The starting design was a 65-residue minibinder with an acidic N-terminus, a phenylalanine-rich middle and a lysine-rich stretch beyond it. It had no well-defined position on its target, a putative phage metallopeptidase domain-containing protein from the Patescibacteria group. All structures here were modeled, and every verdict on binding is a prediction drawn from the modeled interface, not a measurement.

Target sequence: MDFEKAPDVQKLIDDVLSVLHFPHIDKNRVIAFRSHGSVARARARIWSMPRIWQLALSIKAHYVIEVISHYFDNQTVEEQTKTIIHELMHIPKSFSGALVPHKGSGGRHQVHHSLVSKLYREYTRGKNGDQGPLSYIKKLVLAKHAGQKGKR

Starting binder sequence: DDDDDDDFDDYDADGYNDDRKLFFAFFAEIISTEIPDPKKRKKALKFFKKWMKKNGFDNFRVLEV

Predicted structure:
């Protein structure tokens, strides 16, 4: 298995962050990699730096978005963008090195796919220069997520 | 410093070993970016390798899409 930094994916992350409102995400601490020959059956994975490493090395939290070339590179640009939005949603408002899971308590599937699709539509409108009331609503939705306390 | 971490792998050739390699590579990149001093960087990487040998990957976090 081979891997390298993915400047094309990094640009896509930066573009998504420039259009969508993720004020808690420091783009300089989200790093894109591409892996080749992975046995994982996923389009992408998100990795976090555990808090013990942040403390031991006196560095801030970082996240790595790994795109798996076999699946990700065969996606359309729309699908790739949705995959990136999905990975960014795993980054908590605290930017702590924790990851927001797919499921809440009780093992029920969260409808993160529907939220990803909603955010993608907002992304496409922002790319087209749409600044109407929907842009304000996006800020309110993200503020609601920001108001969500981390579980104690 | 006499501690040469010449071997941190009692790993076998499953997908677990691939994830150990990815984890090390990703965090070595972060260390290289955040710690510009070559001497501090080398020590940080040596500490990271030694910690992984003792603790494995139980503390790293990954989510698939």
């Amino acid at each position: 298995m081979d891997f390298e930094k993915a400047p094309d994916v990094q640009k896509l992350i930066d573009d998504v962050l420039s259009v969508l409102h993720f004020p808690h995400i420091d783009k300089n601490r989200v790093i894109a990699f591409r892996s080749h020959g992975s046995v994982a059956r996923a389009r992408a994975r998100i990795w976090s730096m555990p808090r013990i490493w942040q403390l031991a090395l006196s560095i801030k939290a970082h996240y790595v978005i790994e795109v798996i070339s076999h699946y990700f590179d065969n996606q359309t640009v729309e699908e790739q963008t949705k995959t990136i939005i999905h990975e960014l949603m795993h980054i908590p408002k605290s930017f702590s090195g924790a990851l927001v899971p797919h499921k809440g308590s009780g093992g029920r599937h969260q409808v993160h796919h529907s939220l990803v699709s909603k955010l993608y539509r907002e992304y496409t409108r922002g790319k087209n220069g749409d600044q109407g009331p929907l842009s304000y609503i996006k800020k309110l939705v993200l503020a609601k997520h920001a108001g969500q306390k981390g579980k104690r | 410093d006499d501690d040469d971490d010449d071997d941190f792998d009692d790993y076998d050739a499953d997908g677990y070993n691939d994830d150990r390699k990815l984890f090390f590579a990703f965090f070595a990149e972060i260390i290289s970016t955040e710690i510009p001093d070559p001497k501090k960087r080398k020590k940080a990487l040596k500490f990271f390798k030694k910690w992984m040998k003792k603790n494995g990957f139980d503390n790293f976090r990954v989510l698939e899409v």

## Design 1: F48->V

With F48->V, in the binder's third helix, computed binding went up sharply. The binder now adopted a definite pose, with V48 against W53 on a target helix. The smaller side chain may have fitted where phenylalanine could not. This design became the current lead.

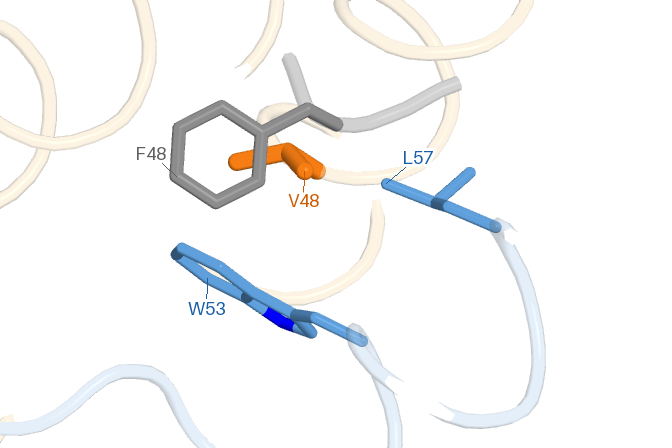
F48->V near target W53 and L57, with the old side chain gray, the new one orange and target residues blue. Each close-up shows one of several predicted models, with close polar atoms joined by dashes; a bond that most other predictions lack is treated as absent in the text.

## Design 2: E29->V

E29->V, in the binder's second helix, left computed binding essentially level. Valine leaned on target F33 as glutamate had, although binder I31 lost touch with target I59. The acidic group seemed dispensable, but the current lead stayed as it was.

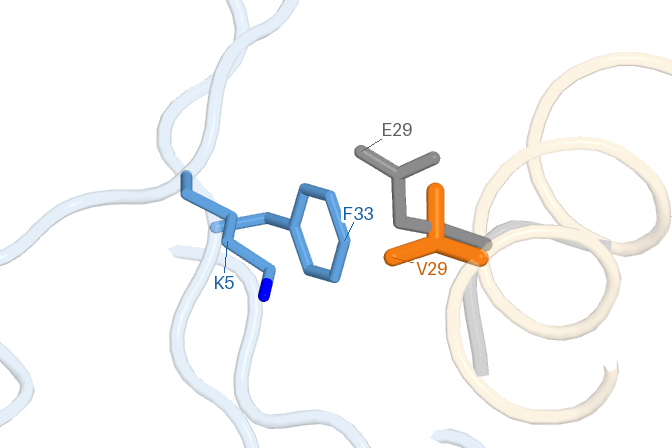
E29->V near target K5 and F33.

## Design 3: I30->R

The neighboring mutation I30->R was expected to hurt binding badly. In the current lead, this second-helix isoleucine nestled against target I31 and H62; with arginine, the binder could no longer be placed reliably. A long, charged side chain probably suited that partly nonpolar patch poorly.

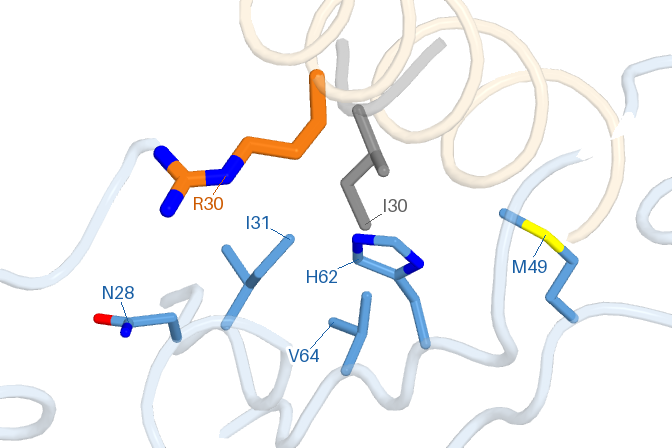
I30->R near target N28, I31, M49, H62 and V64.

## Design 4: I30->S

I30->S was far inferior to the current lead by the score. The pose again became uncertain. Because serine is small and neutral, bulk and charge could not explain both results; the likelier common cause was losing isoleucine's hydrocarbon contact with target I31 and H62.

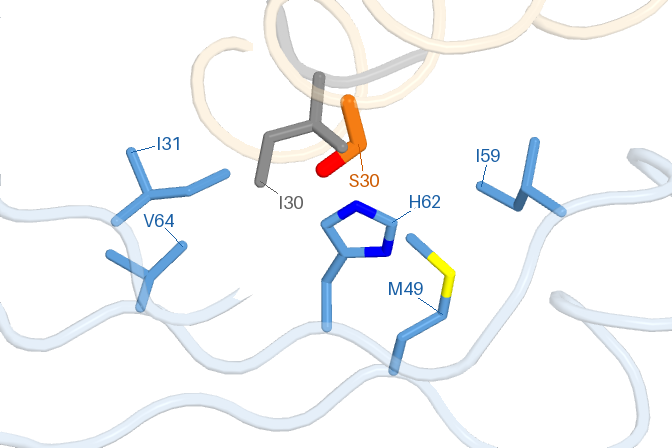
I30->S near target I31, M49, I59, H62 and V64.

## Design 5: D19->Q

Computed binding fell steeply with D19->Q, earlier in the same helix. The aspartate had formed a salt bridge with target R45 and rested against target W47, whereas the mutant had no settled pose. Glutamine can hydrogen-bond but carries no charge, suggesting that the ion pair helped anchor the binder.

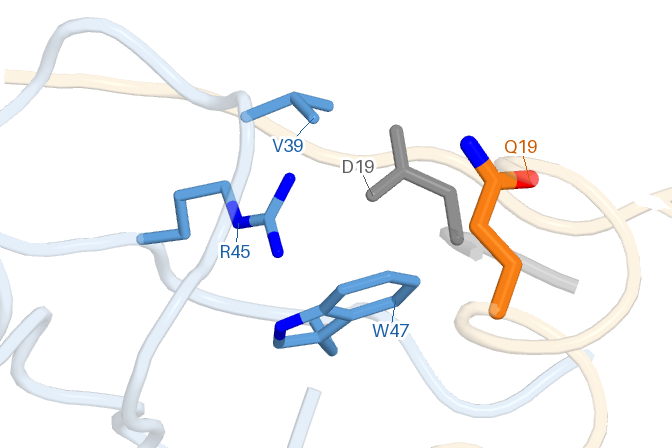
D19->Q near target V39, R45 and W47.

## Design 6: F47->M

F47->M, in the binder's third helix, brought computed binding down. Phenylalanine had spanned target W53, A56 and L57, but methionine reached only L57. Binder K21 and L22 picked up contacts while F26 and F27 shed some. A flexible chain apparently covered this helical surface less well than a flat ring.

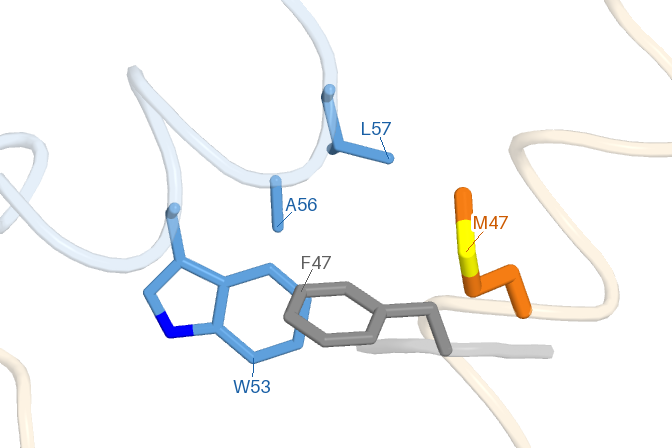
F47->M near target W53, A56 and L57.

## Design 7: F26->G

By the score, F26->G was inferior to the current lead. This second-helix phenylalanine had lain among target F3, F33, W47, V64 and E66, all on strands. Glycine merely grazed F33 and V64, and new contacts from binder K21 and L22 evidently did not compensate. Glycine may also have loosened the helix.

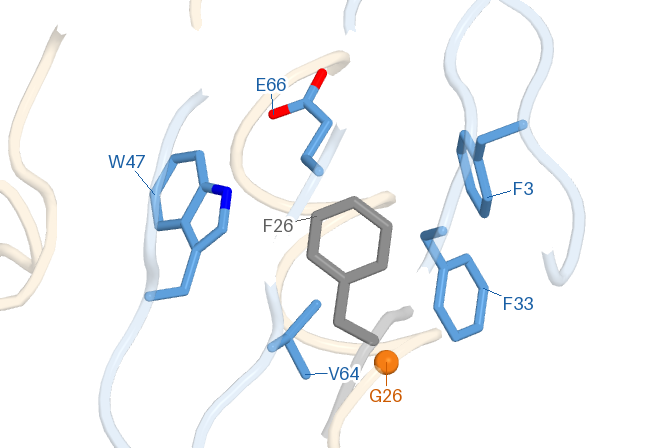
F26->G near target F3, F33, W47, V64 and E66.

## Design 8: E34->T

A large drop in computed binding followed E34->T, late in the second helix. Glutamate had lain along target I59 and H62; the shorter threonine kept only I59. Binder F26 and F27 also lost contacts, while K21 and I30 gained some. Reach may have mattered more than charge, since the glutamate had formed no salt bridge.

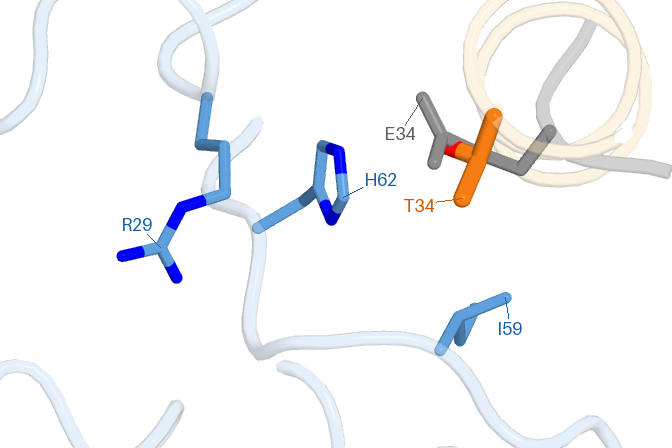
E34->T near target R29, I59 and H62.

## Design 9: F47->H

F47->H was expected to hurt binding severely. Histidine retained target W53 but gave up A56 and L57, and binder F23 and F27 lost some of their contacts. A ring alone was apparently insufficient: this one was probably too small and polar for the greasy surface.

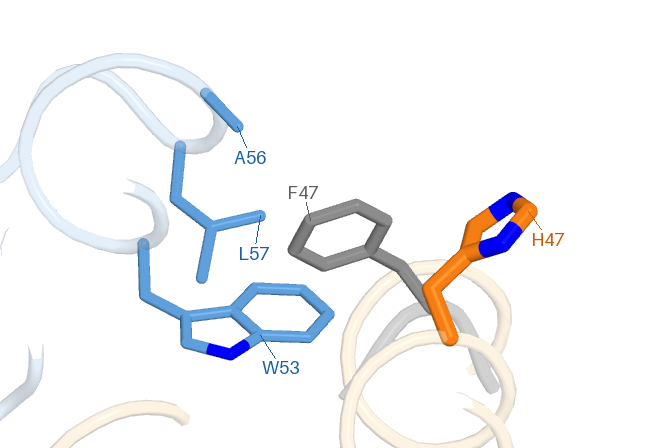
F47->H near target W53, A56 and L57.

## Design 10: F26->H

Computed binding went down with F26->H. Histidine preserved the contacts with target F33, W47, V64 and E66 but missed F3. Like glycine, it offered less nonpolar surface than phenylalanine, which plausibly accounted for the decline in this largely hydrophobic site.

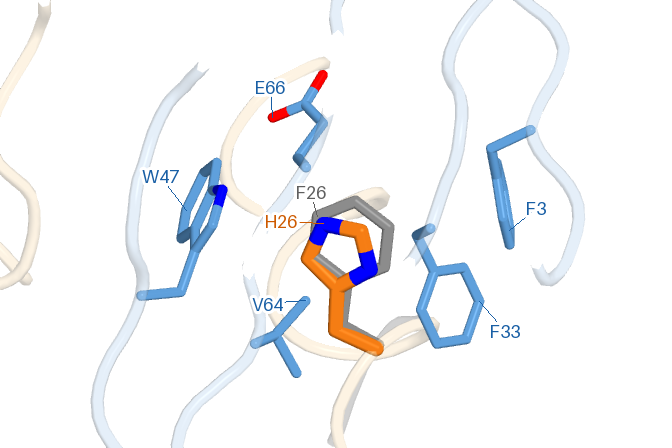
F26->H near target F3, F33, W47, V64 and E66.

## Design 11: W51->L

The third-helix mutation W51->L proved far inferior by the score. Tryptophan had covered target P50, I52 and W53, where a loop runs into a helix. With leucine the model found no dependable pose, suggesting that hydrophobicity alone could not replace the broad indole ring.

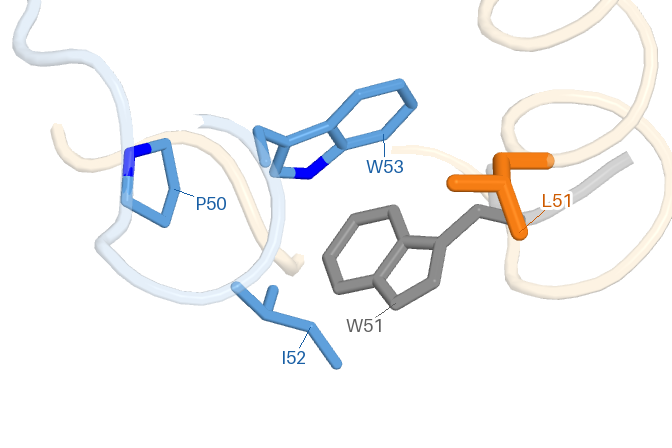
W51->L near target P50, I52 and W53.

## Design 12: V65->I

V65->I, at the binder's C-terminus, sent computed binding up by a wide margin. Valine had made backbone hydrogen bonds with target R43 and A44 and touched H86 and E87, whereas isoleucine only brushed R41. However, binder F60 and V62 gained backbone hydrogen bonds with target S48 and I46, respectively, and V62 met target L99.

The benefit therefore seemed to come from the tail realigning along the target strand, though the contacts did not reveal why an extra methylene favored that. This design became the current lead, carrying both F48->V and V65->I.

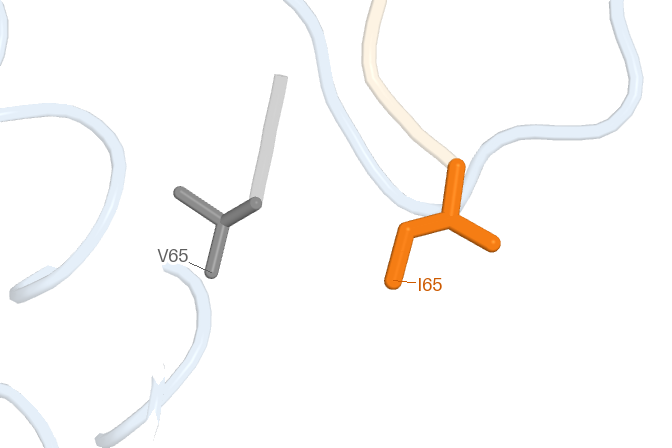
V65->I, with the old binder laid onto the new pose and no target residue close enough to draw.

## Design 13: W51->S

Against the updated lead, W51->S lowered computed binding. Serine touched and hydrogen-bonded to target W53 but left P50 and I52 behind. Like leucine, it presumably lacked tryptophan's breadth. Its penalty was milder, but the two mutations were made in different leads and could not be compared directly.

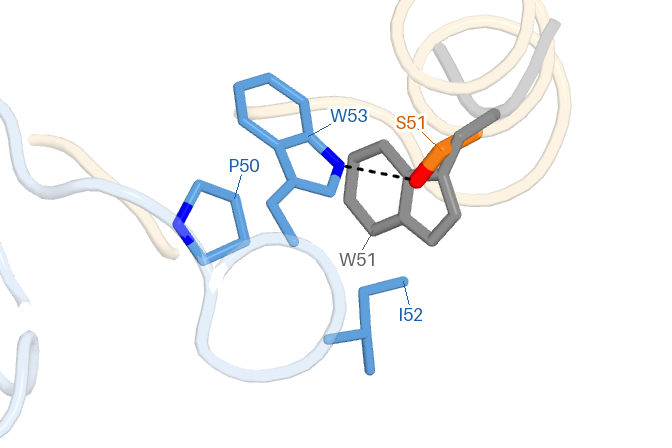
W51->S near target P50, I52 and W53.

## Design 14: F26->W

Computed binding plunged with F26->W. Phenylalanine's contacts with target F3, F33, W47, V64 and E66 gave way to an uncertain pose. Tryptophan was probably too large; together with glycine and histidine, it pointed to a site selective for both size and nonpolar character.

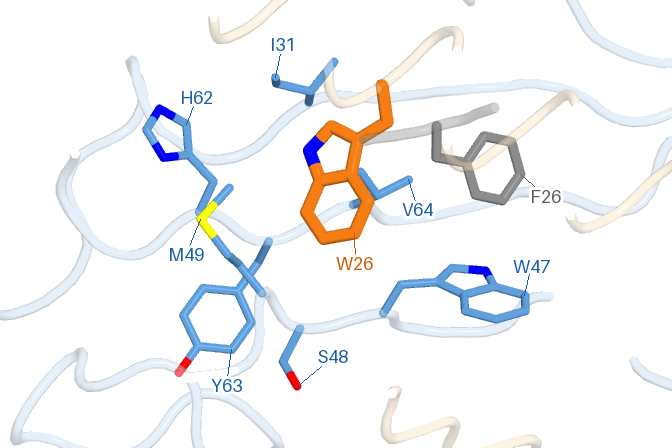
F26->W near target I31, W47, S48, M49, H62, Y63 and V64.

## Design 15: D3->E

D3->E made no appreciable difference to computed binding. Neither side chain, in the binder's N-terminal loop, held a lasting contact with the target, and the charge was unchanged. The mutation was not kept.

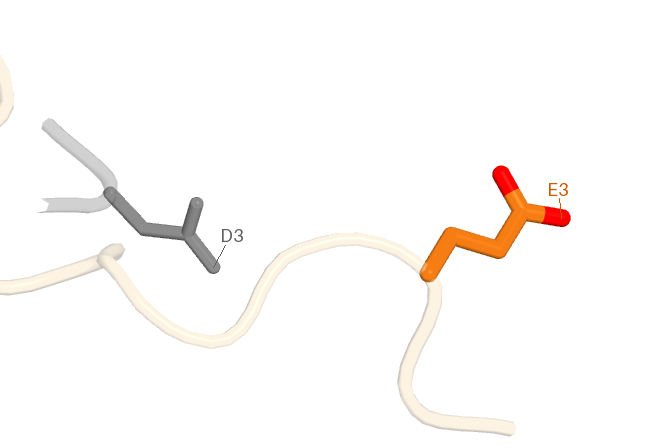
D3->E, with the old binder laid onto the new pose and no target residue near enough to show.

## Design 16: F47->L

The design with F47->L was markedly inferior by the score. Leucine let go of target W53 and A56 and scarcely reached L57. Binder F23, F26 and F27 lost contacts too, while E29, L63 and E64 gained others. None of the replacements tried at this position matched phenylalanine, probably because none was both flat and nonpolar.

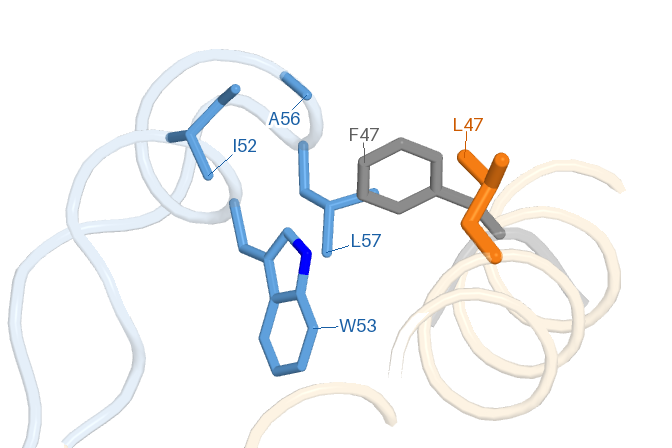
F47->L near target I52, W53, A56 and L57.

## Design 17: N59->W

N59->W, in the binder's C-terminal loop, was expected to hurt binding greatly. Asparagine had only skimmed target L99, and tryptophan found no steady partner. Binder F57 lost target W47, and binder F60 lost both target P50 and its backbone hydrogen bond to S48. The bulky ring seemed to have disturbed the tail, a cost that a new salt bridge between binder E29 and target K5 did not offset.

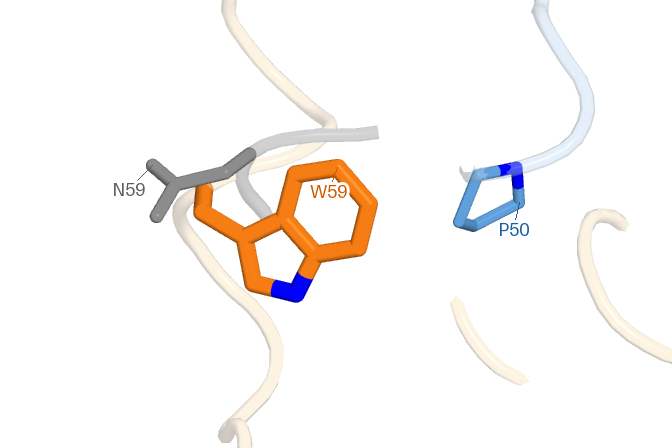
N59->W near target P50, with the old binder laid onto the new pose.

## Design 18: I30->Q

With I30->Q, computed binding went down drastically. Isoleucine's fit against target I31 and H62 was replaced by an ill-defined pose, as with arginine and serine. All three are polar, which supported the inference that this position needed a hydrophobic side chain.

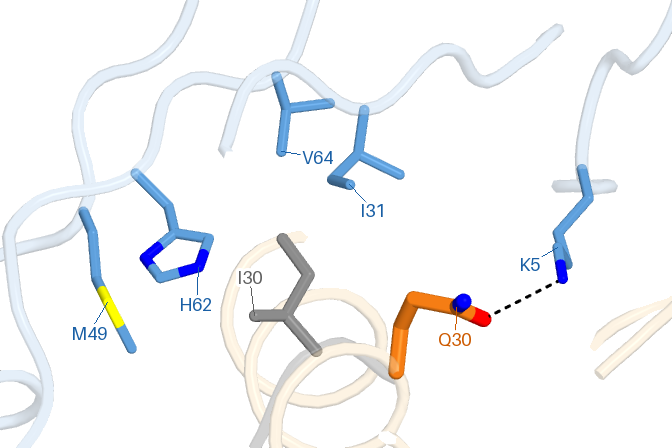
I30->Q near target K5, I31, M49, H62 and V64.

## The resulting complex

The best design overall was design 12, combining F48->V and V65->I. It had a confidently modeled interface and far better predicted binding than the start.

Final binder sequence: DDDDDDDFDDYDADGYNDDRKLFFAFFAEIISTEIPDPKKRKKALKFVKKWMKKNGFDNFRVLEI

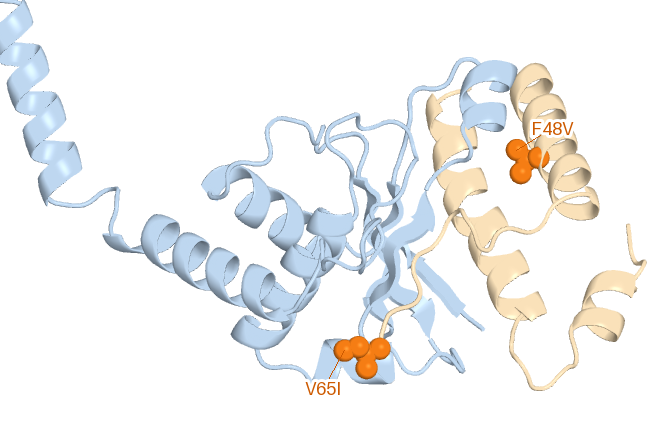
The whole final complex, with the target pale blue, the binder pale orange and side chains that differ from the start as orange spheres.

## What the target wants

The predictions favored a binder that covered both the target's strands and its adjacent helix with well-fitted nonpolar side chains. On the binder's second helix, they favored phenylalanine at 26 among target F3, F33, W47 and V64, and isoleucine at 30 against target I31 and H62. At either end, they preferred D19 paired with target R45 and the long E34 beside target I59 and H62. Binder F23 and F27 also made extensive contacts, around target W47 and W53, but were never varied.

Around target W53, the models preferred phenylalanine at binder position 47, tryptophan at 51 and the compact valine at 48. In the tail, they favored backbone hydrogen bonds from binder F60 and V62 to target S48 and I46, an arrangement that appeared with isoleucine at 65.

Binder positions 3 and 29 tolerated the mutations tried. The changes predicted to be worth avoiding were polar residues at 30, smaller or larger rings or glycine at 26, loss of the native rings at 47 and 51, neutralizing D19, shortening E34, and tryptophan at 59, where a residue with little contact of its own still appeared to influence the backbone pairing beside it.